Editing a minibinder against a mycobacterial ESX-1 secretion-associated protein

The target is an ESX-1 secretion-associated protein from Mycobacteriaceae.

Target sequence: MPTSDNADPAAVAACSQFATVLDGSSSYYGEFADSFEGSSYADPAVRTTNVTGRTALRESAALAMKAADTPGLSPDIASPMRLWSLGATKLLMKMGLRMSGDDLNRTASEMNNEATKAQEACAAAGTHA

Starting binder sequence: SDEELEKLVRIALGGVDNPDDAADIIDDLDDKQLEKVLQLLIRYEDENDDPYRSLIPRRDDDDDGDDDWFDFFGGRSFRRRR

Predicted structure:
């Protein structure tokens, strides 16, 4: 049961948008991460997925920040969405600077923590991300 | 400074090898500086050709990730291939 009948409309809207953001960003970043594993930035597949991944993360950061700014949204939901957006901004910058996998993973792990917090807050509000 | 942030953003958008201290600069950015970087990135999108904002999908095909929504990147840093 994905959404309660009485969930606050601001939470429903923001959490639904964040769910779409998570699906899209994980798909594109996942392709980059898969291509990069065992390879290098010299690989054309890595370079291609780096470009599309950075573009997706830029769009995702903007949309997640808009979701966090939804009028009336509980700070418990807004705060992890905002921090996720800032993490995505940092991650795409690191990708553009061709930083190491360890540097990328550190930021991705922080983003995963914030995504989990946002999803738990959405569930507590009677909806889901 | 703002000028250094803007220079760094342009380098990162170009996807070229960075100067040695760029990584330290990225790791030292605080939340306010990261918000400014995001605003610069959004501004570049508005000033460029518009078609590339289409990468975040129309909800079209779901993949096998529905039961993983609490673990968004966890499997990816790990390597998981189905």
């Amino acid at each position: 049961m994905p959404t309660s009948d009485n969930a606050d409309p601001a939470a429903v809207a923001a959490c639904s948008q964040f769910a779409t953001v998570l699906d899209g960003s994980s798909s594109y970043y996942g392709e980059f991460a898969d291509s990069f594993e065992g390879s290098s930035y010299a690989d054309p597949a890595v370079r291609t997925t780096n470009v599309t991944g950075r573009t997706a993360l830029r769009e995702s950061a903007a949309l997640a920040m808009k979701a966090a700014d939804t009028p009336g949204l509980s700070p418990d939901i807004a705060s992890p969405m905002r921090l996720w957006s800032l993490g995505a901004t940092k991650l795409l910058m690191k990708m553009g600077l061709r930083m190491s996998g360890d540097d990328l993973n550190r930021t991705a792990s922080e983003m995963n923590n914030e995504a989990t917090k946002a999803q738990e807050a959405c569930a507590a509000a009677g909806t889901h991300a | 400074s703002d000028e250094e942030l803007e220079k760094l953003v342009r380098i990162a958008l170009g996807g070229v090898d960075n100067p040695d201290d760029a990584a330290d600069i990225i790791d030292d950015l605080d939340d306010k500086q990261l918000e400014k970087v995001l605003q610069l990135l959004i501004r570049y999108e508005d000033e460029n050709d518009d078609p590339y904002r289409s990468l975040i999908p129309r909800r079209d095909d779901d993949d096998d990730g529905d039961d993983d929504w609490f673990d968004f990147f966890g499997g990816r840093s790990f390597r998981r291939r189905r």

All structures and binding outcomes here are computed predictions, not measurements.

The first round gives the binder aspartate in place of Asn18, isoleucine in place of Leu38, isoleucine in place of Glu45 and tyrosine in place of Leu55. The old residues meet, respectively, the target's Leu97, Met65, the like-charged Glu59, and Tyr28. Together the edits are predicted to destabilize the complex and are dropped. No reliable binding arrangement emerges, so contacts cannot explain why.

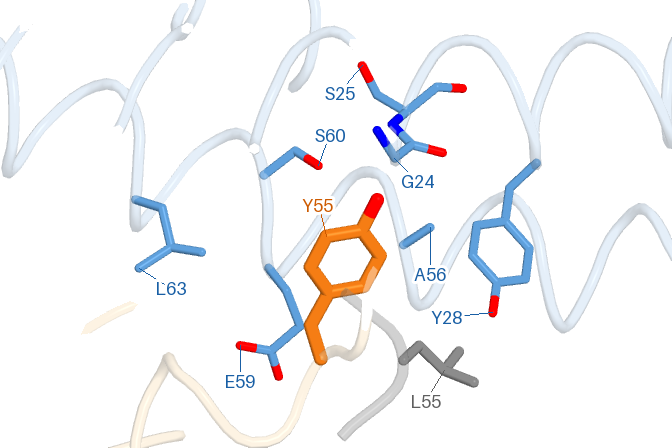
Tyrosine (orange) in place of binder Leu55 (gray), with target residues including Tyr28, Ala56 and Glu59 in blue. The close-ups each come from a single predicted structure, whose polar contacts are dashed; a bond that most other predictions lack is treated as absent in the text.

Round two tries tyrosine in place of Gly15, phenylalanine in place of Leu34 and isoleucine in place of Phe78. Gly15's backbone hydrogen-bonds to target Arg98, Leu34 in helix 3 rests on target Leu86 and Lys90, and Phe78 has no lasting partner. The prediction is a destabilized complex, so the starting design stays. The binder shifts, and its residues 15 and 18 lose their hydrogen bonds, suggesting a loosened loop after helix 1.

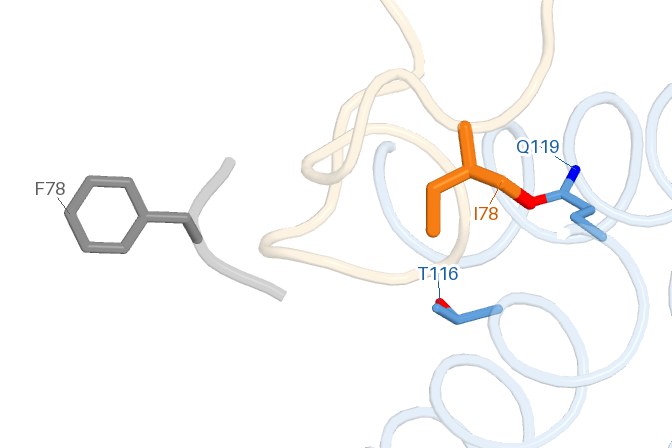
Isoleucine in place of binder Phe78 near target Thr116 and Gln119, with the old binder superposed.

Next come leucine in place of Ile11, phenylalanine in place of Leu38 and alanine in place of Ser77. Ile11 touches target Leu97, Leu38 lies against target Ala61 and Met65, and Ser77 grazes target Asn105. This set is predicted to destabilize the complex greatly and is discarded. The binder cannot be placed reliably, so crowding by the ring at its position 38 is only a guess.

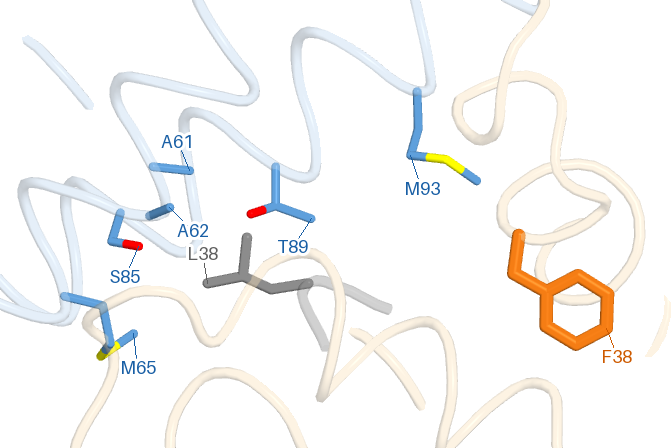
Phenylalanine in place of binder Leu38, overlaid on the earlier pose, near target Ala61, Met65 and Thr89.

Round four brings phenylalanine in place of Ala12, tyrosine in place of Val16, serine in place of Glu45 and asparagine in place of Ile56. Ala12 and Val16 lie by target Gly96, Glu45 near target Glu59, and Ile56 on target Ala56 and Leu63. Predicted stability hardly changes, and nothing is kept. Phe12 reaches target Leu92 and Ser45 meets target Arg58, while Asn56 disengages; gains and losses may cancel.

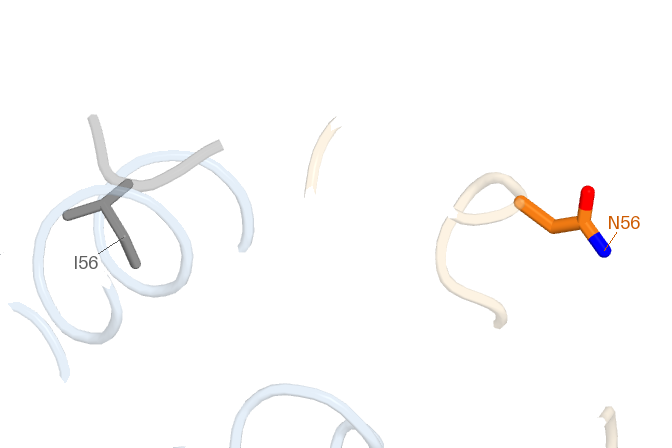
Asparagine in place of binder Ile56, with the old binder superposed and no target residue close enough to draw.

In round five the binder takes glycine in place of Ala23, aspartate in place of Glu35 and valine in place of Leu41. These helical residues touch target Met99, Leu86, and the Arg58 and Leu92 pair, respectively. The complex is predicted to be about as stable, and the starting design remains. Gly23 and Asp35 only skim the target, but Val41 keeps leucine's partners, so a smaller hydrophobic residue seems tolerable there.

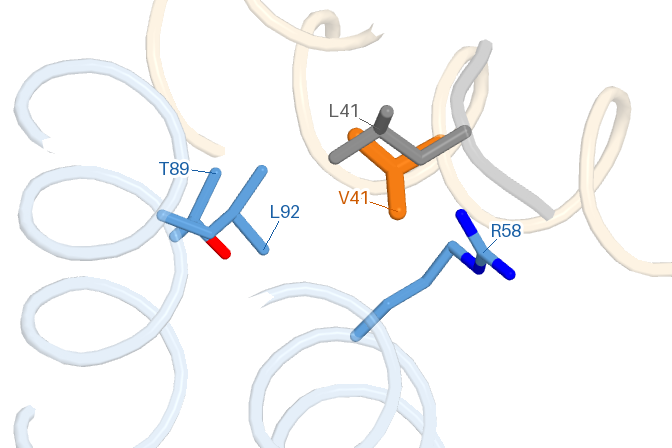
Valine in place of binder Leu41 beside target Arg58, Thr89 and Leu92.

Round six uses isoleucine in place of Leu8, valine in place of Leu38 and tyrosine in place of Arg53. Leu8 leans on target Met93, Leu38 on target Ala61 and Met65, and Arg53 brushes target Glu59. These edits are predicted to destabilize the complex and are set aside. Ile8 keeps its partner and Tyr53 has none, while Val38 trades target Ala61 for Thr89, perhaps lacking leucine's reach.

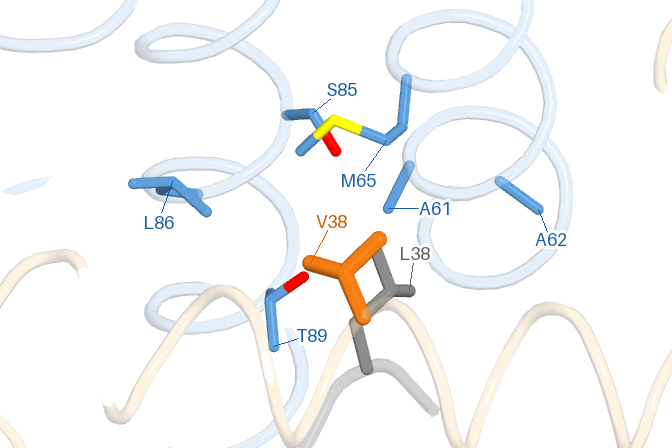
Valine in place of binder Leu38 among target Ala61, Met65 and Thr89.

The seventh round puts arginine in place of Glu35, proline in place of Phe72 and alanine in place of Phe73. Glu35 touches target Leu86, while the phenylalanines, in the binder's long tail, cover a target patch including Leu22, Tyr29, Trp84 and Met111. The combination is predicted to stabilize the complex and becomes the best design so far. Arg35 meets target Met65, though near the like-charged Arg82. Pro72 and Ala73 leave the patch, and the binder backbone at Pro57 and Arg59 bonds to target Gln17. That rearrangement may compensate, but no single edit can be credited.

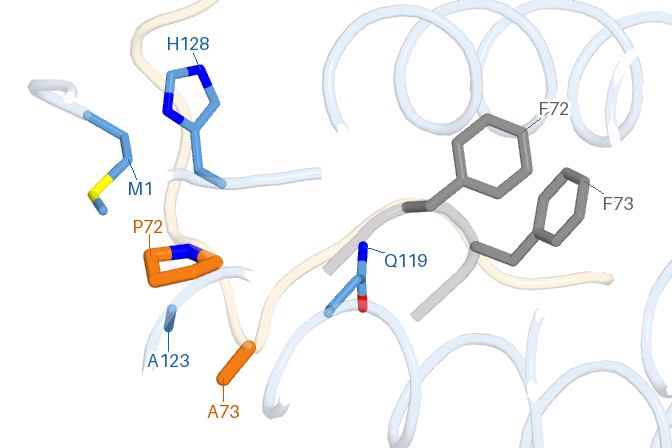
Proline and alanine in place of binder Phe72 and Phe73 near target Met1, Gln119 and Ala123, with the old binder superposed.

Round eight adds glutamate in place of Val16, alanine in place of Glu45 and valine in place of Ile56. Val16's backbone bonds to target Gly96, Glu45 pairs with target Arg58 but neighbours target Glu59, and Ile56 nestles around target Ala56. A stabilized complex is predicted, and all three edits carry forward. Glu16 is disengaged, Ala45 still touches target Arg58, Val56 keeps target Ala56, and binder Arg35 gains a salt bridge to target Asp69. Relief of repulsion between acids may contribute.

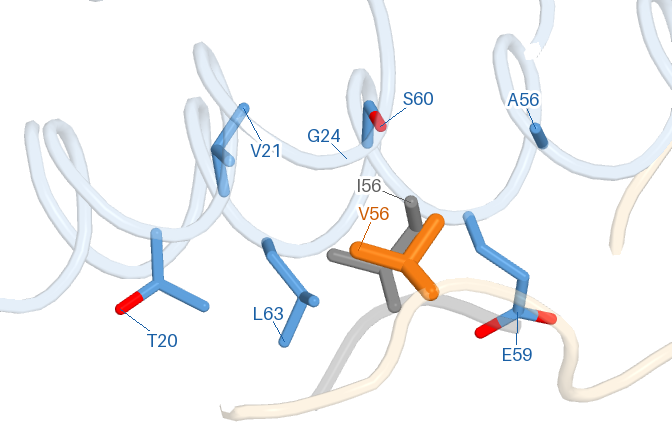
Valine in place of binder Ile56 near target Ala56, Glu59 and Leu63.

Round nine tests glutamine in place of Asp31, phenylalanine in place of Leu41 and glutamate in place of Pro57. Asp31 contacts target Leu86, Leu41 target Arg58 and Leu92, and Pro57 grazes target Thr20. With predicted stability essentially unchanged, the best design so far stands. Gln31 extends to target Leu83 and Phe41 to target Met93, but Glu57 approaches target Glu59, possibly offsetting the added packing.

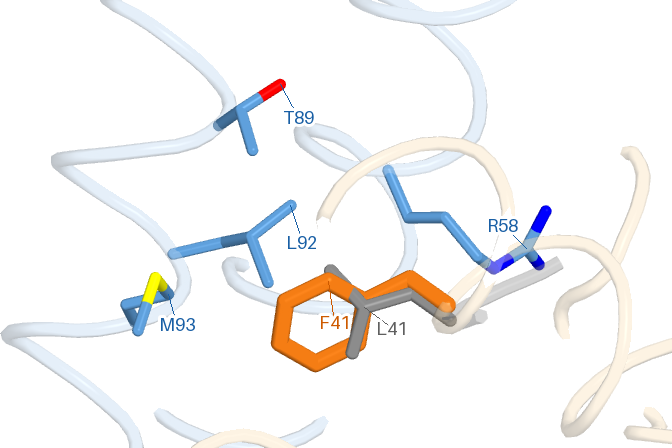
Phenylalanine in place of binder Leu41 with target Arg58, Leu92 and Met93.

The tenth round has tyrosine in place of each of Leu41, Leu55 and Phe78, and proline in place of Tyr52. Leu41 sits on target Arg58 and Leu92, Tyr52 and Leu55 share target Thr52 and Thr55, and Phe78 now touches target Ser26 and Tyr29. The edits are predicted to destabilize the complex and are not retained. Tyr41 hydrogen-bonds to target Arg54, but the edited tail residues largely let go, which probably costs more.

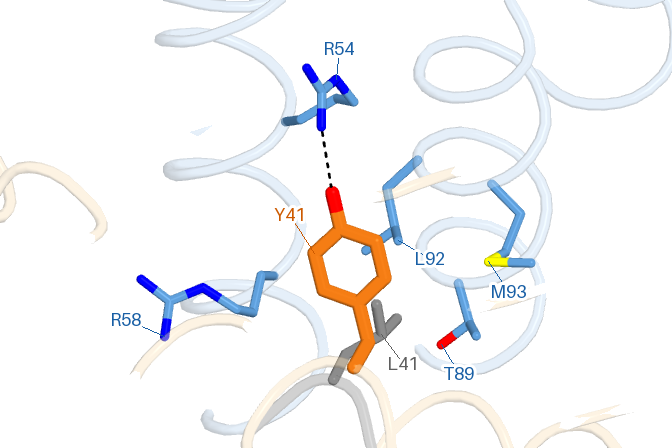
Tyrosine in place of binder Leu41 near target Arg54, Arg58 and Leu92.

Round eleven introduces tryptophan in place of Leu8, tyrosine in place of Ile42 and serine in place of Leu55. The old residues contact target Met93, Ala62, and the Tyr28, Thr52 and Thr55 cluster, respectively. Strong destabilization is predicted, and the set is dropped. Trp8 and Tyr42 keep those partners, but Ser55 detaches and binder Val9 and Ala12 lose packing. Serine is probably too small and polar, and tryptophan may displace helix 1.

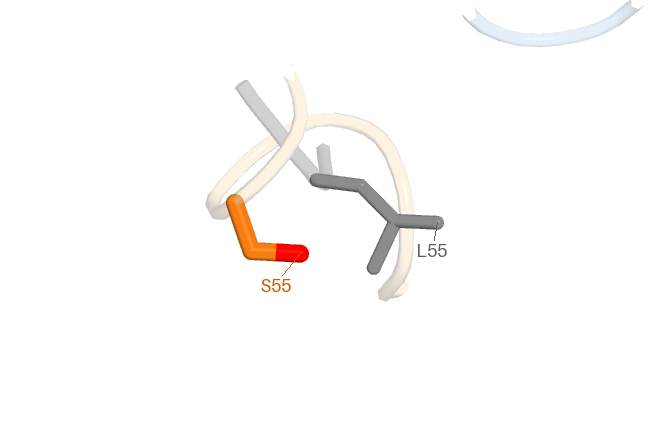
Serine in place of binder Leu55, with the old binder superposed and no target residue within drawing range.

Then come alanine in place of Leu8, glutamate in place of Leu55 and leucine in place of Pro72. The two original leucines rest on target Met93 and the Tyr28 cluster, while Pro72 has no settled contact. This too is predicted to destabilize the complex severely and is discarded. Ala8 scarcely reaches target Met93, and neither Glu55 nor Leu72 engages. Lost hydrophobic contact at both leucine sites is the likely cost.

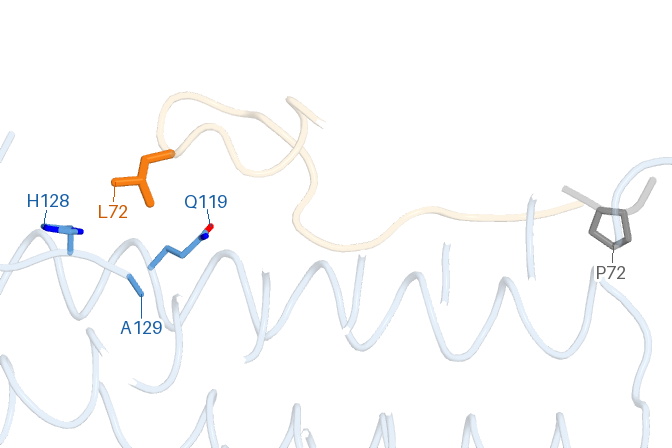
Leucine in place of binder Pro72 near target Gln119, His128 and Ala129, with the old binder superposed.

Round thirteen combines histidine in place of Ala12, threonine in place of Leu38, tyrosine in place of Val56 and isoleucine in place of Phe70. Their target partners include Met93, Ala61, Ala56 and Tyr29, respectively. The complex is predicted to be heavily destabilized, so none is kept. His12, Thr38 and Tyr56 hydrogen-bond to target Arg54, Thr89 and Ser60, yet Ile70 disengages and binder Leu8 and Val9 leave target Met93. The polar contacts apparently cannot repay the lost packing.

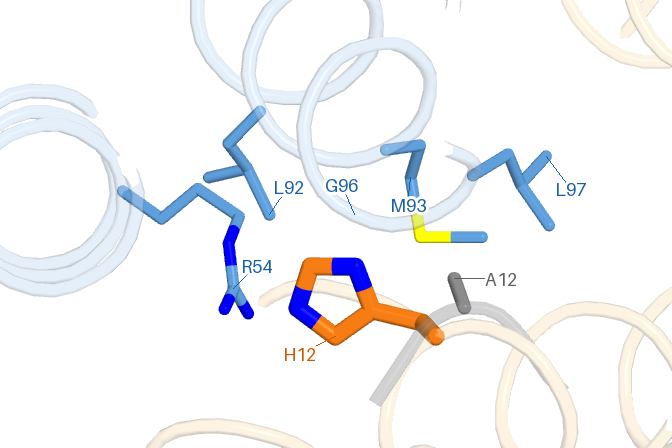
Histidine in place of binder Ala12 among target Arg54, Met93 and Gly96.

In round fourteen the edits are aspartate in place of Ile26, glycine in place of Leu41, glutamine in place of Pro72 and lysine in place of Arg80. Ile26 in helix 2 covers target Lys90, Met93, Lys94 and Leu97, Leu41 meets target Arg58 and Leu92, and the others touch little. They are predicted to destabilize the complex sharply and are abandoned. No dependable arrangement remains; plausibly, aspartate resists burial on a greasy surface and glycine weakens helix 3.

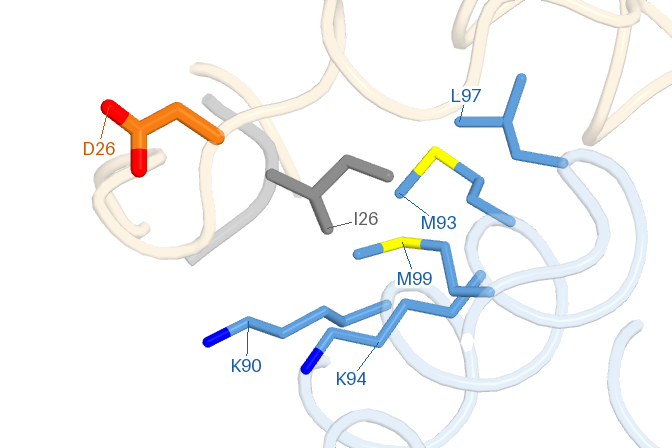
Aspartate in place of binder Ile26 with target Lys90, Met93, Lys94 and Leu97.

Round fifteen tries arginine in place of Ile11, asparagine in place of Gly15, glycine in place of Asn18 and phenylalanine in place of Ala73. Ile11 and Asn18 touch target Leu97, Gly15 skims target Gly96 and Arg98, and Ala73 is unengaged. These edits are predicted to stabilize the complex and join the best design so far. Arg11 holds target Leu97 while Gly18 mostly releases it, and Asn15 hydrogen-bonds to target Arg54, Gly96 and Arg98. The restored Phe73 settles on target Tyr29, Ala108, Met111 and Asn112. The polar network, the buried ring or both could explain the gain.

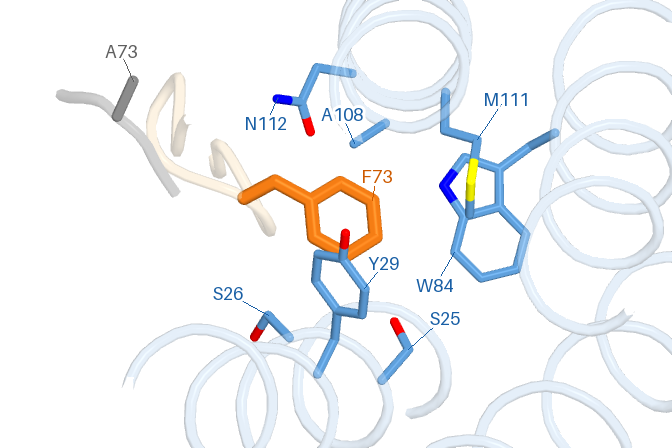
Phenylalanine in place of binder Ala73 near target Tyr29, Met111 and Asn112, with the old binder superposed.

The sixteenth round brings arginine in place of Ala22, tyrosine in place of Ile42 and methionine in place of Asp63. Ala22 brushes target Leu97 and Met99, Ile42 lies on target Arg58 and Ala62, and Asp63 has no regular partner. The predicted effect is destabilizing, and the edits are left behind. Arg22 bonds to the target backbone and Tyr42 to target Glu59, while binder Ala23, Ala45 and Val56 lose packing. The bulkier residues may disturb the fit.

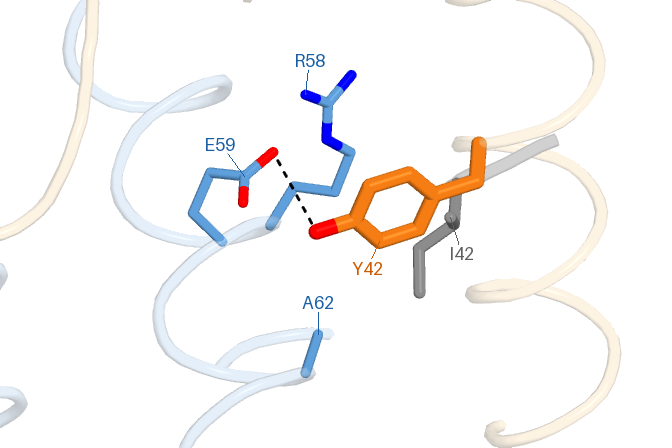
Tyrosine in place of binder Ile42 beside target Arg58, Glu59 and Ala62.

Round seventeen puts glutamine in place of Asp50, aspartate in place of Tyr52 and alanine in place of Phe70. Asp50 forms a salt bridge with target Arg58, Tyr52 touches target Thr55, and Phe70 grazes target Gln119. The set is predicted neither to stabilize nor to destabilize the complex appreciably and is not adopted. None of the new residues engages, but binder Phe78 finds target Ser25 and Met111, perhaps compensating.

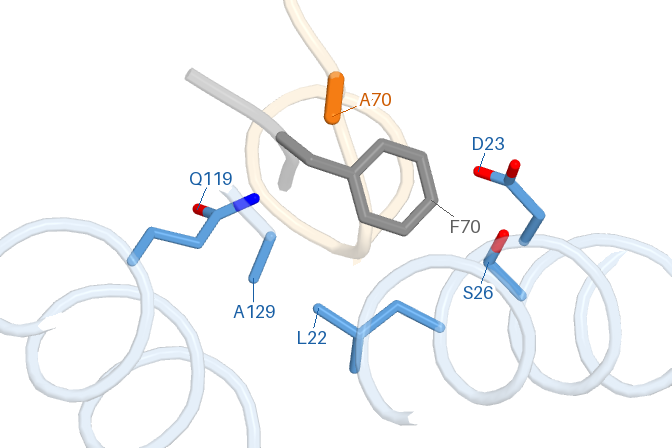
Alanine in place of binder Phe70 with target Leu22, Ser26 and Gln119.

Round eighteen tests glycine in place of Asp49, alanine in place of Phe70 and arginine in place of Ser77. Asp49 lacks a partner, and the others only brush target Gln119 and Asn105, respectively. Predicted stability stays about level, leaving the best design so far unchanged. Arg77 hydrogen-bonds to target Gln119 as binder Asp71 and Phe73 lose their bonds to target Asn112, apparently an even trade.

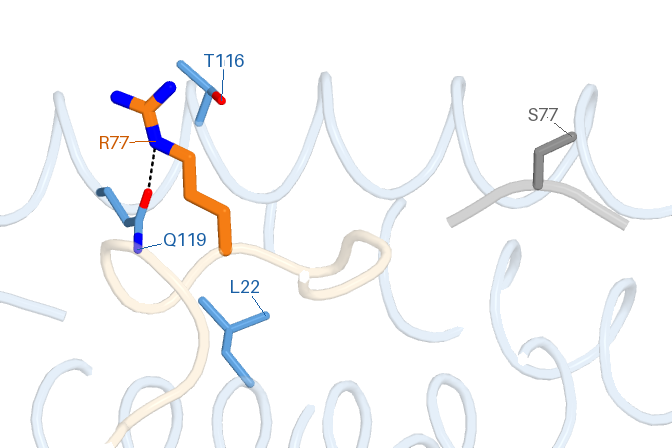
Arginine in place of binder Ser77 near target Leu22, Thr116 and Gln119, with the old binder superposed.

The best design overall comes from round fifteen and is predicted to form a far more stable complex than the starting binder. It carries Arg11, Asn15, Glu16, Gly18, Arg35, Ala45, Val56 and Pro72, with Phe73 restored.

Final binder sequence: SDEELEKLVRRALGNEDGPDDAADIIDDLDDKQLRKVLQLLIRYADENDDPYRSLVPRRDDDDDGDDDWFDPFGGRSFRRRR

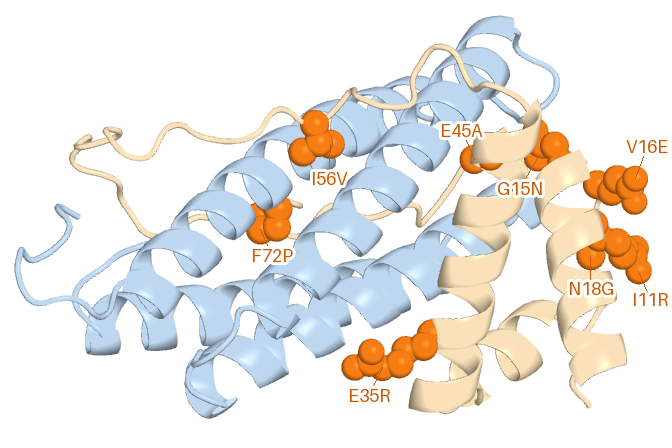
The final complex, with the target pale blue, the binder pale orange and side chains that differ from the start as orange spheres.

The predictions favor a hydrophobic helical face over the target's Leu86 to Leu97 stretch, with binder Leu8, Val9, Ala12, Ile26, Val37 and Leu41 gathered around target Met93. They favor leucine at binder positions 8, 38 and 55 and isoleucine at 26 and 42: every replacement there accompanies predicted destabilization, though always alongside other edits. Binder position 41 appears to accept valine or phenylalanine, and a small neutral residue suits position 45, near target Arg58 and Glu59.

In the binder's loops, the favored design offers asparagine at 15 to target Arg54, Gly96 and Arg98, a compact hydrophobic residue at 56, and an aromatic ring at 73 for target Tyr29 and Met111, although the far tail seems able to rearrange. The predictions argue against charge at binder position 26, glycine at 41, polar residues at 55, and new hydrogen bonds that come at the expense of hydrophobic packing.